# Reading a nanobody's interface with FliL

A greasy leucine sits in a loop of the target, followed directly by an aspartate and two lysines. This patch belongs to the flagellar protein FliL of Desulfonispora thiosulfatigenes, and our binder is a nanobody.

Target sequence: MIFLLPLMLLGASYGYFYGIKGDDQAAAVDIKDIKQYPMDSFTANLADMGQTRYIRTSITLEYLDKKAAEELDIKKHRLNDIIITSLREKTVSDLDSPEKTQKLKNELLSKINSELTKGKLTGLYFNEFIIQ

Starting nanobody: QVQLQESGGGLVQPGGSLRLSCTASESLDNIYVMGWYRQISGKERELVARIKISEGDTDYSDSVKGRFTITRDNTKNTVYLQMNSLKRGDTAVYYCNAVAYEPIGLEAIWGQGTQVTVSS

This is the structural model for those sequences.
């Protein structure tokens, strides 16, 4: 059922409770502290055999600690390579449902977070996700 | 999983001081914020003080501002709560809390609590 999500923006739900366990009422992260880091657009050939298929996507990262953003700036080319390499490993069939798209988000988030040493990302979002 | 070990609670007279310590079982590099909450008998758990580990920003409840000071020592994986000018109303169980990064999302971690009693 569609709610009036514009006012309760999914980001509020996502930032407030994603990944937090335990007594979360008093320890919740303030969603107003969540910051956004837009990446460039990515175009990558997919792994399909027999026919050239590719993806064009645009990614926004979320973080809490400004030191994470500083690392993203320094490591941007490495992170771009991680993203493109990960996309090139996928077939259309690996990406053809919302559930599989969420799996890709989690995979990319985990891989990028493994490169960060000062704070981690709290989210990764596709602003554009087109397979041709 | 990160575990938190609290120490420093006890019995003290009004006007006295105590210092609470909370030591993480791992480096603080993966922790966004640490601090203390307290539960006064018959009330809900409330924030006392917290510190953002990387940035150093602090936040205090109004009831403790000017009397309590939170600090961190990243080399010892420890945060401290210096509690001065203690009042009977500060009597509570004090819980250390940390919000840690996970590869996906965040995890809140709690200590087991330490009793602070302010009594003549």
């Amino acid at each position: 059922m569609i709610f009036l999500l514009p006012l309760m923006l999914l980001g509020a739900s996502y930032g407030y409770f994603y990944g937090i366990k335990g007594d979360d009422q008093a320890a919740a992260v303030d969603i107003k502290d969540i910051k956004q880091y837009p990446m460039d657009s990515f175009t990558a050939n997919l792994a399909d055999m027999g026919q050239t298929r590719y993806i064009r996507t645009s990614i926004t990262l979320e973080y809490l600690d400004k030191k994470a953003a500083e690392e993203l700036d320094i490591k941007k080319h490495r992170l771009n390579d991680i993203i493109i390499t990960s996309l090139r490993e996928k077939t259309v069939s690996d990406l053809d449902s919302p559930e599989k798209t969420q799996k890709l988000k989690n995979e990319l988030l985990s891989k990028i977070n493994s490169e960060l040493t000062k704070g981690k990302l709290t989210g990764l979002y596709f602003n554009e996700f087109i397979i041709q | 999983q990160v575990q938190l070990q609290e120490s420093g609670g006890g019995l003290v007279q009004p006007g006295g001081s105590l210092r609470l310590s909370c030591t993480a079982s791992e480096s603080l590099d993966n922790i966004y914020v640490m601090g203390w909450y307290r539960q006064i008998s018959g009330k809900e758990r409330e924030l006392v003080a917290r510190i953002k580990i990387s940035e150093g920003d602090t936040d205090y409840s109004d009831s403790v501002k000017g009397r309590f000071t939170i600090t961190r020592d990243n080399t010892k994986n420890t945060v401290y709560l210096q509690m001065n000018s203690l009042k009977r109303g500060d009597t509570a169980v004090y819980y250390c809390n940390a919000v840690a990064y996970e590869p996906i999302g965040l995890e809140a971690i709690w200590g087991q609590g330490t009793q602070v009693t302010v009594s003549s």

All structures and binding effects here are predictions and may be mistaken. Numbering is sequential along each chain, with no antibody scheme. Every mutation is in the binder and is judged against the baseline, the best design so far.

## L106I and E107N

How would the binder fare with L106I and E107N? Likely on par with the baseline. In CDR3, L106 rests against the target's V29, L64 and T122, while isoleucine misses L64. N107 adds a hydrogen bond to the target's K21 backbone, but the pose shifts for no net gain.

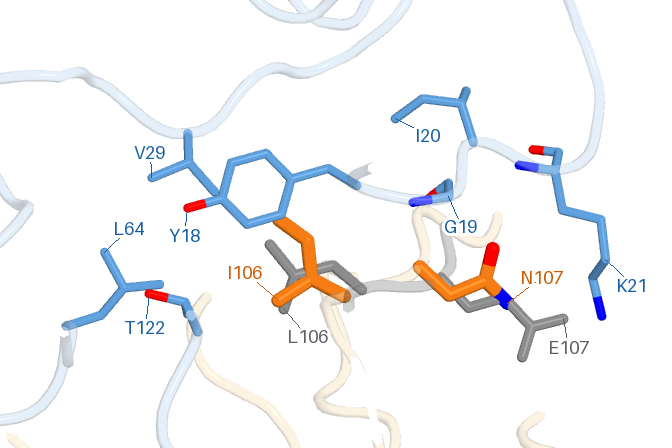
L106I and E107N near target K21, V29, L64 and T122, with old side chains gray, new ones orange and target residues blue. Only one of the repeated predictions is pictured each time, with dashes for its possible hydrogen bonds; the discussion ignores those that don't recur across predictions.

## S54K and L106V

Would ordering S54K with L106V give us a better binder? No, a predicted equivalent. In CDR2, S54 hydrogen-bonds to the target's D65 and K67, whereas lysine leans on its K118. The smaller V106 only grazes the leucine's partners, though the shifted pose adds contacts elsewhere.

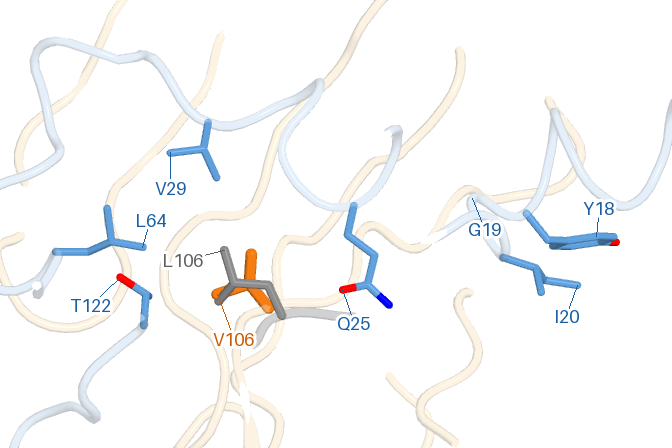
L106V near target Q25, V29, L64 and T122.

## Y32W

Would swapping in Y32W improve our hit? No, the predicted change is lateral. This CDR1 tyrosine lies against the target's L64, and tryptophan also reaches its V29 and D33. The pose shifts, and the broader contact brings no evident advantage.

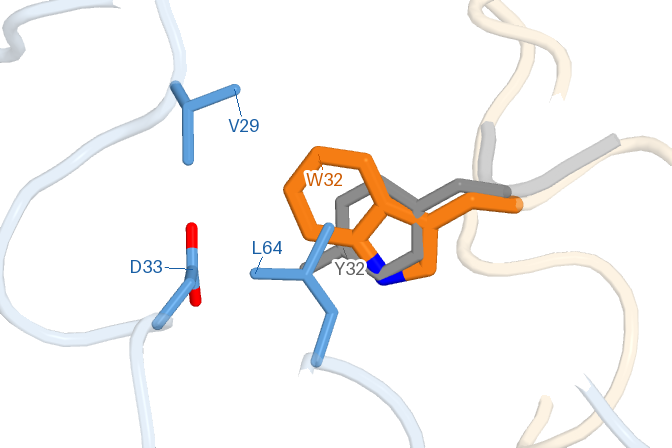
Y32W beside target V29, D33 and L64.

## N30I, I104V and G105E

Are N30I, I104V and G105E positive, negative or null for affinity? Negative, most likely. The mutant has no reliable pose to inspect. Shortening I104 may weaken its contact with the target's helical N106 and L109, and replacing glycine may stiffen CDR3, but the effects cannot be separated.

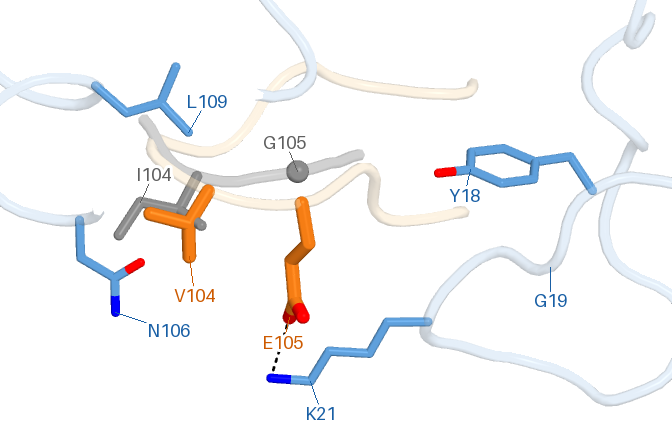
I104V and G105E near target K21, N106 and L109.

## Y101G and E102R

Would Y101G with E102R bind better or worse? Worse, by prediction, and its placement is uncertain. Glycine removes the CDR3 ring that covers the target's G119 and K120. Arginine may also be unwelcome near that lysine.

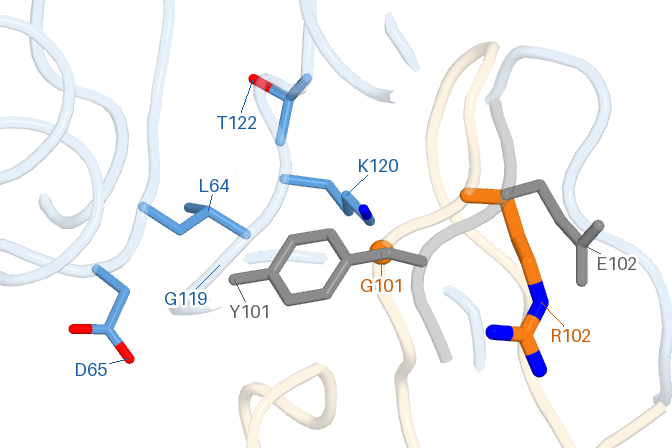
Y101G and E102R near target G119, K120 and T122.

## E107S

Is the interaction likely to be reinforced by E107S? No, likely left as is. The pose moves, but neither side chain holds a lasting target contact, so this CDR3 charge seems dispensable.

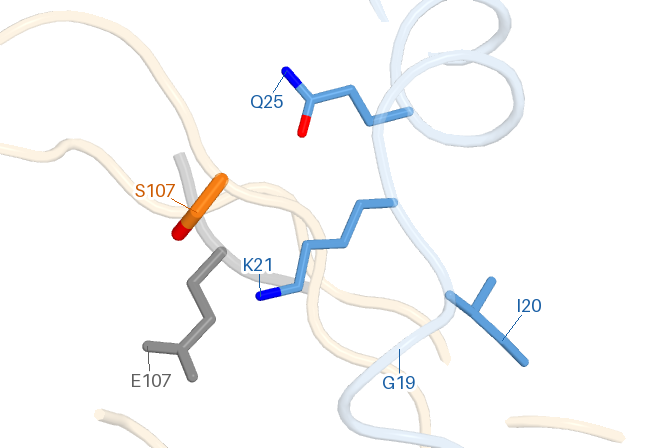
E107S near target I20, K21 and Q25.

## Y32L and P103Q

How would a binder carrying Y32L and P103Q fare? Likely worse than the baseline. In the baseline, Y32 meets the target's L64, and the backbone of P103 hydrogen-bonds to its N113. Either contact could suffer, but without a trustworthy pose we cannot tell which.

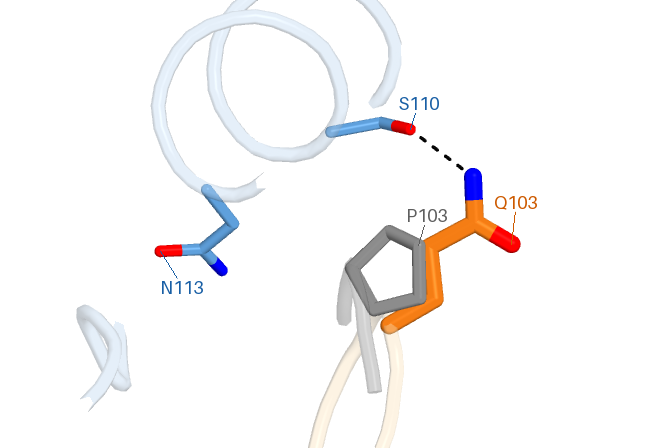
P103Q near target S110 and N113.

## A108T

Would ordering A108T get us a better binder? No, an equivalent one is expected. Neither residue at this CDR3 position engages the target steadily. As the pose shifts, binder V99 meets target A28, while binder W110 leaves target A27.

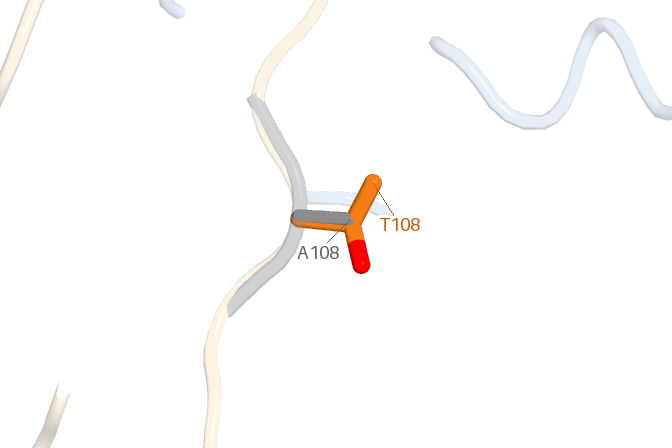
A108T, with the old binder laid onto the new pose and no target residue close enough to draw.

## Y32T, Y101K and L106D

Would Y32T, Y101K and L106D improve our hit? No, a large setback is predicted, with no dependable pose. Both aromatic rings go, lysine arrives near the target's K120, and aspartate faces its greasy V29 and L64. Together these probably strip away too much nonpolar contact.

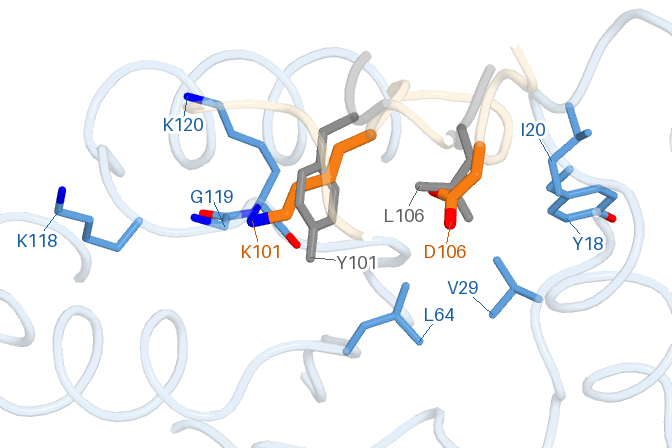
L106D and Y101K laid onto the earlier pose, near target V29, L64 and K120.

## S54D and G105V

How do S54D and G105V rate for affinity? Negative, most likely. Aspartate replaces a hydrogen-bond donor to the target's D65 with a like charge, and valine restricts the CDR3 backbone. Either could explain the result, since no clear pose emerges.

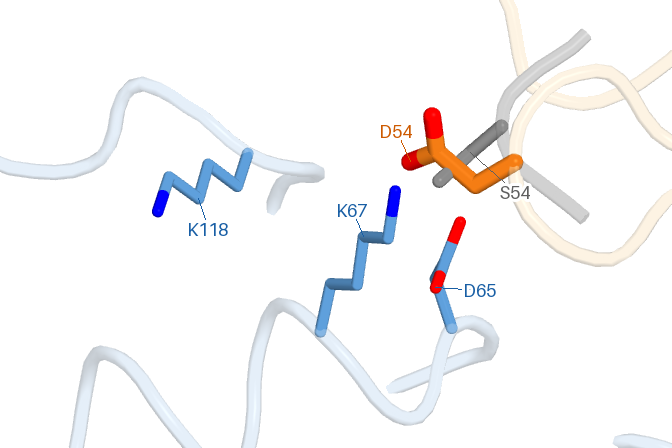
S54D near target D65, K67 and K118.

## Y101D, P103F and A108P

Would Y101D, P103F and A108P bind better or worse? Far worse, in the prediction. The ring over the target's G119 and K120 disappears again, while removing one proline and adding another may reshape CDR3. The pose is too uncertain to single out a cause.

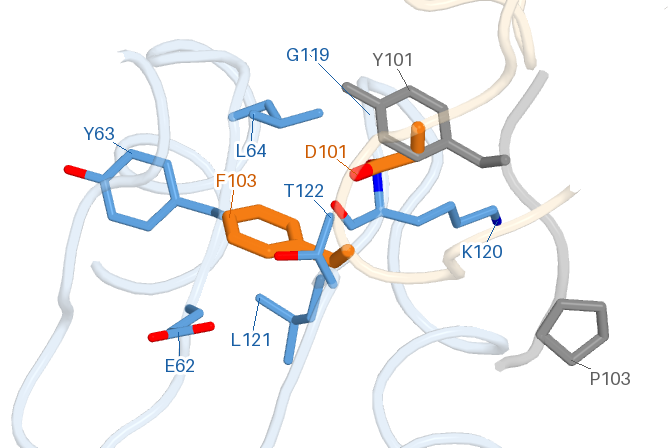
Y101D and P103F laid onto the earlier pose, near target L64, G119 and K120.

## K52Y

Is K52Y likely to reinforce the interaction? No, likely to undermine it. In CDR2, K52 forms a salt bridge with the target's D33, which neutral tyrosine cannot do. This lone change leaves no convincing pose, suggesting that the charge pair helps anchor the binder.

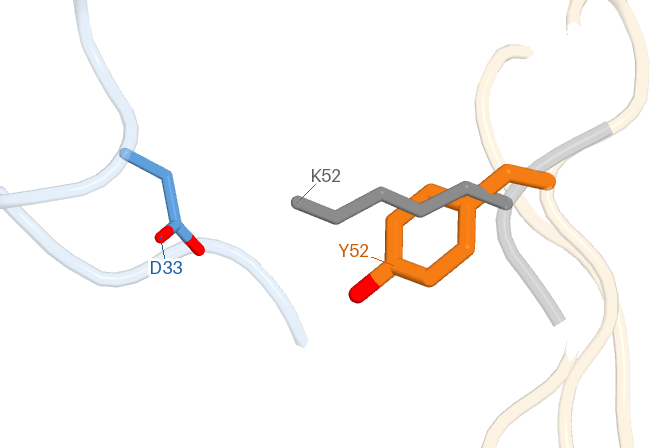
K52Y beside target D33.

## N30Q

How would the binder do with N30Q? Likely level with the baseline. Both amides only brush the target's K120 from CDR1. Binder W110 picks up target A26, without apparent benefit.

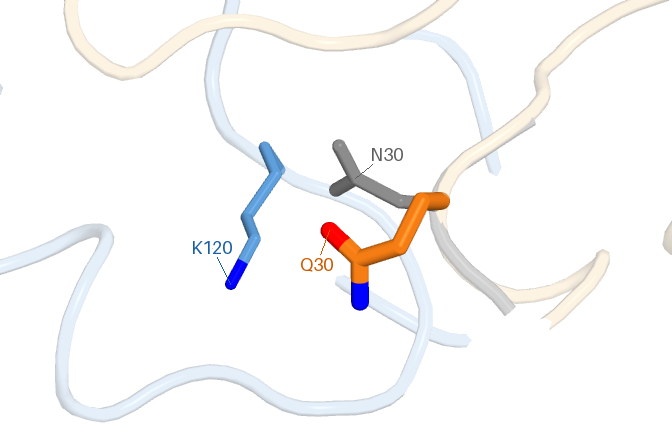
N30Q near target K120.

## S54R

Would ordering S54R give us a better binder? Yes, a better one is predicted. Arginine trades serine's hydrogen bonds for a salt bridge with the target's D65, lies along its K67 and K118, and hydrogen-bonds to its T117 backbone. In the shifted pose, binder Y101 also bonds to D65.

Lysine, tried alongside L106V, made no such bridge, so arginine's broad, hydrogen-bonding tip may matter beyond its charge. This mutant replaces the starting design as the baseline.

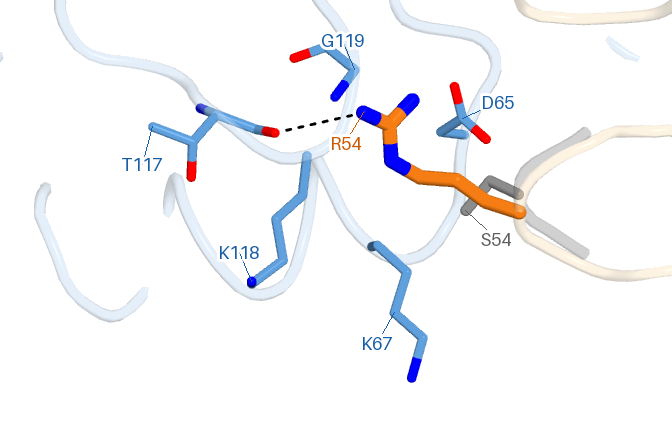
S54R among target D65, K67, T117 and K118.

## R50H, P103F and L106Y

Would adding R50H, P103F and L106Y improve our hit? No, the modelled setback is large. In the baseline, R50 of CDR2 bonds to the target's A28 backbone, and L106 nestles among its Y18, I20, L64 and T122. Histidine may fall short and the new rings may crowd CDR3, though no credible pose confirms this.

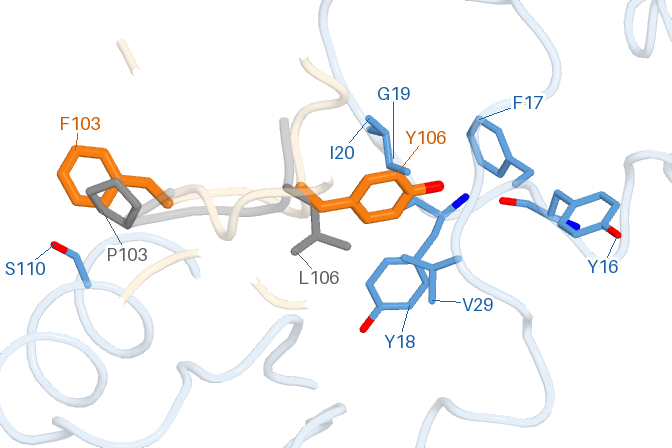
L106Y and P103F laid onto the earlier pose, near target Y18, I20, V29 and S110.

## V33R and A108F

How do V33R and A108F rate for affinity? Strongly positive, most likely. V33 in CDR1 has no stable contact, but arginine hydrogen-bonds to the target's backbone at A27 and A28. Where A108 only skims the surface, phenylalanine settles against the target's I20, D24, A27 and A28.

In the framework, R45 gains a salt bridge with target D23 and W110 bonds to target D24, although R50 loses its bond to target A28. The pair seems to fill unused space, but neither mutation is tested alone. Both join the baseline.

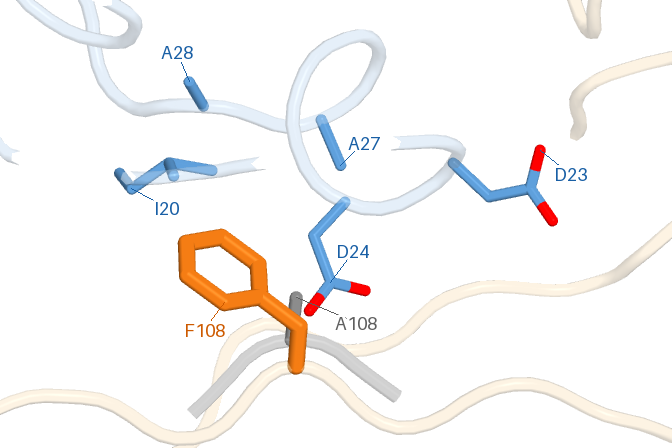
A108F against target I20, D24, A27 and A28.

## E102T, P103D and L106I

Would E102T, P103D and L106I bind better or worse? Better than the baseline, by prediction. T102 stays at the fringe, D103 keeps the backbone bond to the target's N113, and I106 touches its L64 and T122 more lightly than leucine does. Binder Y101 gains contact with T122, but these small changes do not clearly explain the improvement. All three mutations are kept.

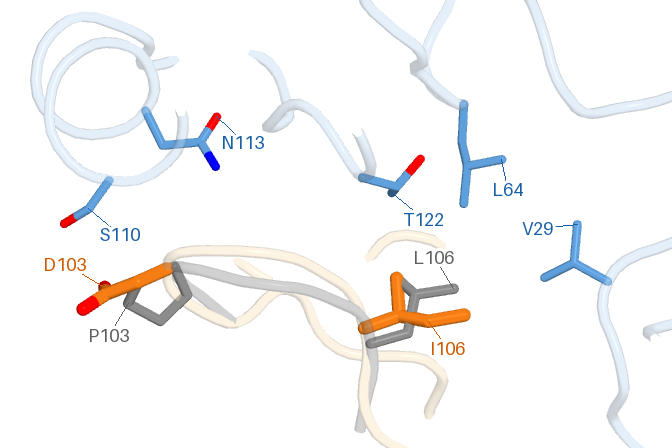
L106I and P103D near target V29, L64, N113 and T122.

## The resulting nanobody

The best design carries V33R, S54R, E102T, P103D, L106I and A108F. It is predicted to bind far better than the start, with a confidently modelled interface.

Final sequence: QVQLQESGGGLVQPGGSLRLSCTASESLDNIYRMGWYRQISGKERELVARIKIREGDTDYSDSVKGRFTITRDNTKNTVYLQMNSLKRGDTAVYYCNAVAYTDIGIEFIWGQGTQVTVSS

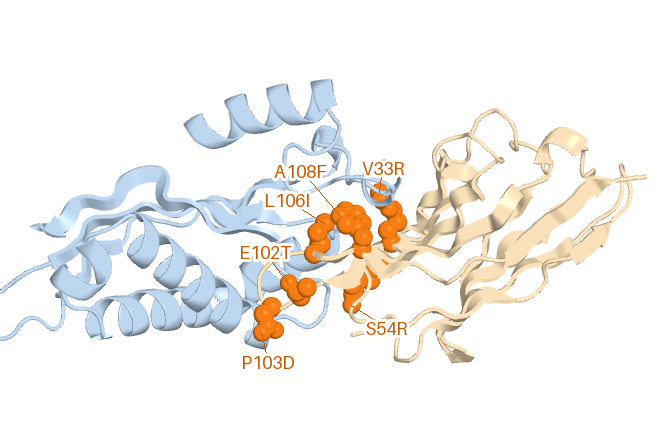
The final complex, with the target pale blue, the binder pale orange and side chains that differ from the start as orange spheres.

## What FliL wants from a binder

The predictions favor positive charges facing the target's aspartates: K52 for D33, R54 for D65 and R45 for D23. Positions 52 and 54 have the firmest support, from single mutations. Binder R33 and F108 are favored as a pair, offering a long hydrogen-bond donor and an aromatic ring to the region around target A27 and A28.

They also favor keeping nonpolar cover: an aromatic residue at 32 for target L64, Y101 over target G119 and K120, I104 against target L109, and an aliphatic residue at 106. Position 103 bonds through its backbone, with proline or aspartate, while 30 and 107 tolerate the polar swaps tried alone.

Avoid losing K52. On the weaker evidence of combined mutations, also avoid replacing Y101 or G105, shrinking Y32, and placing aspartate at 54, phenylalanine or glutamine at 103, or aspartate or tyrosine at 106.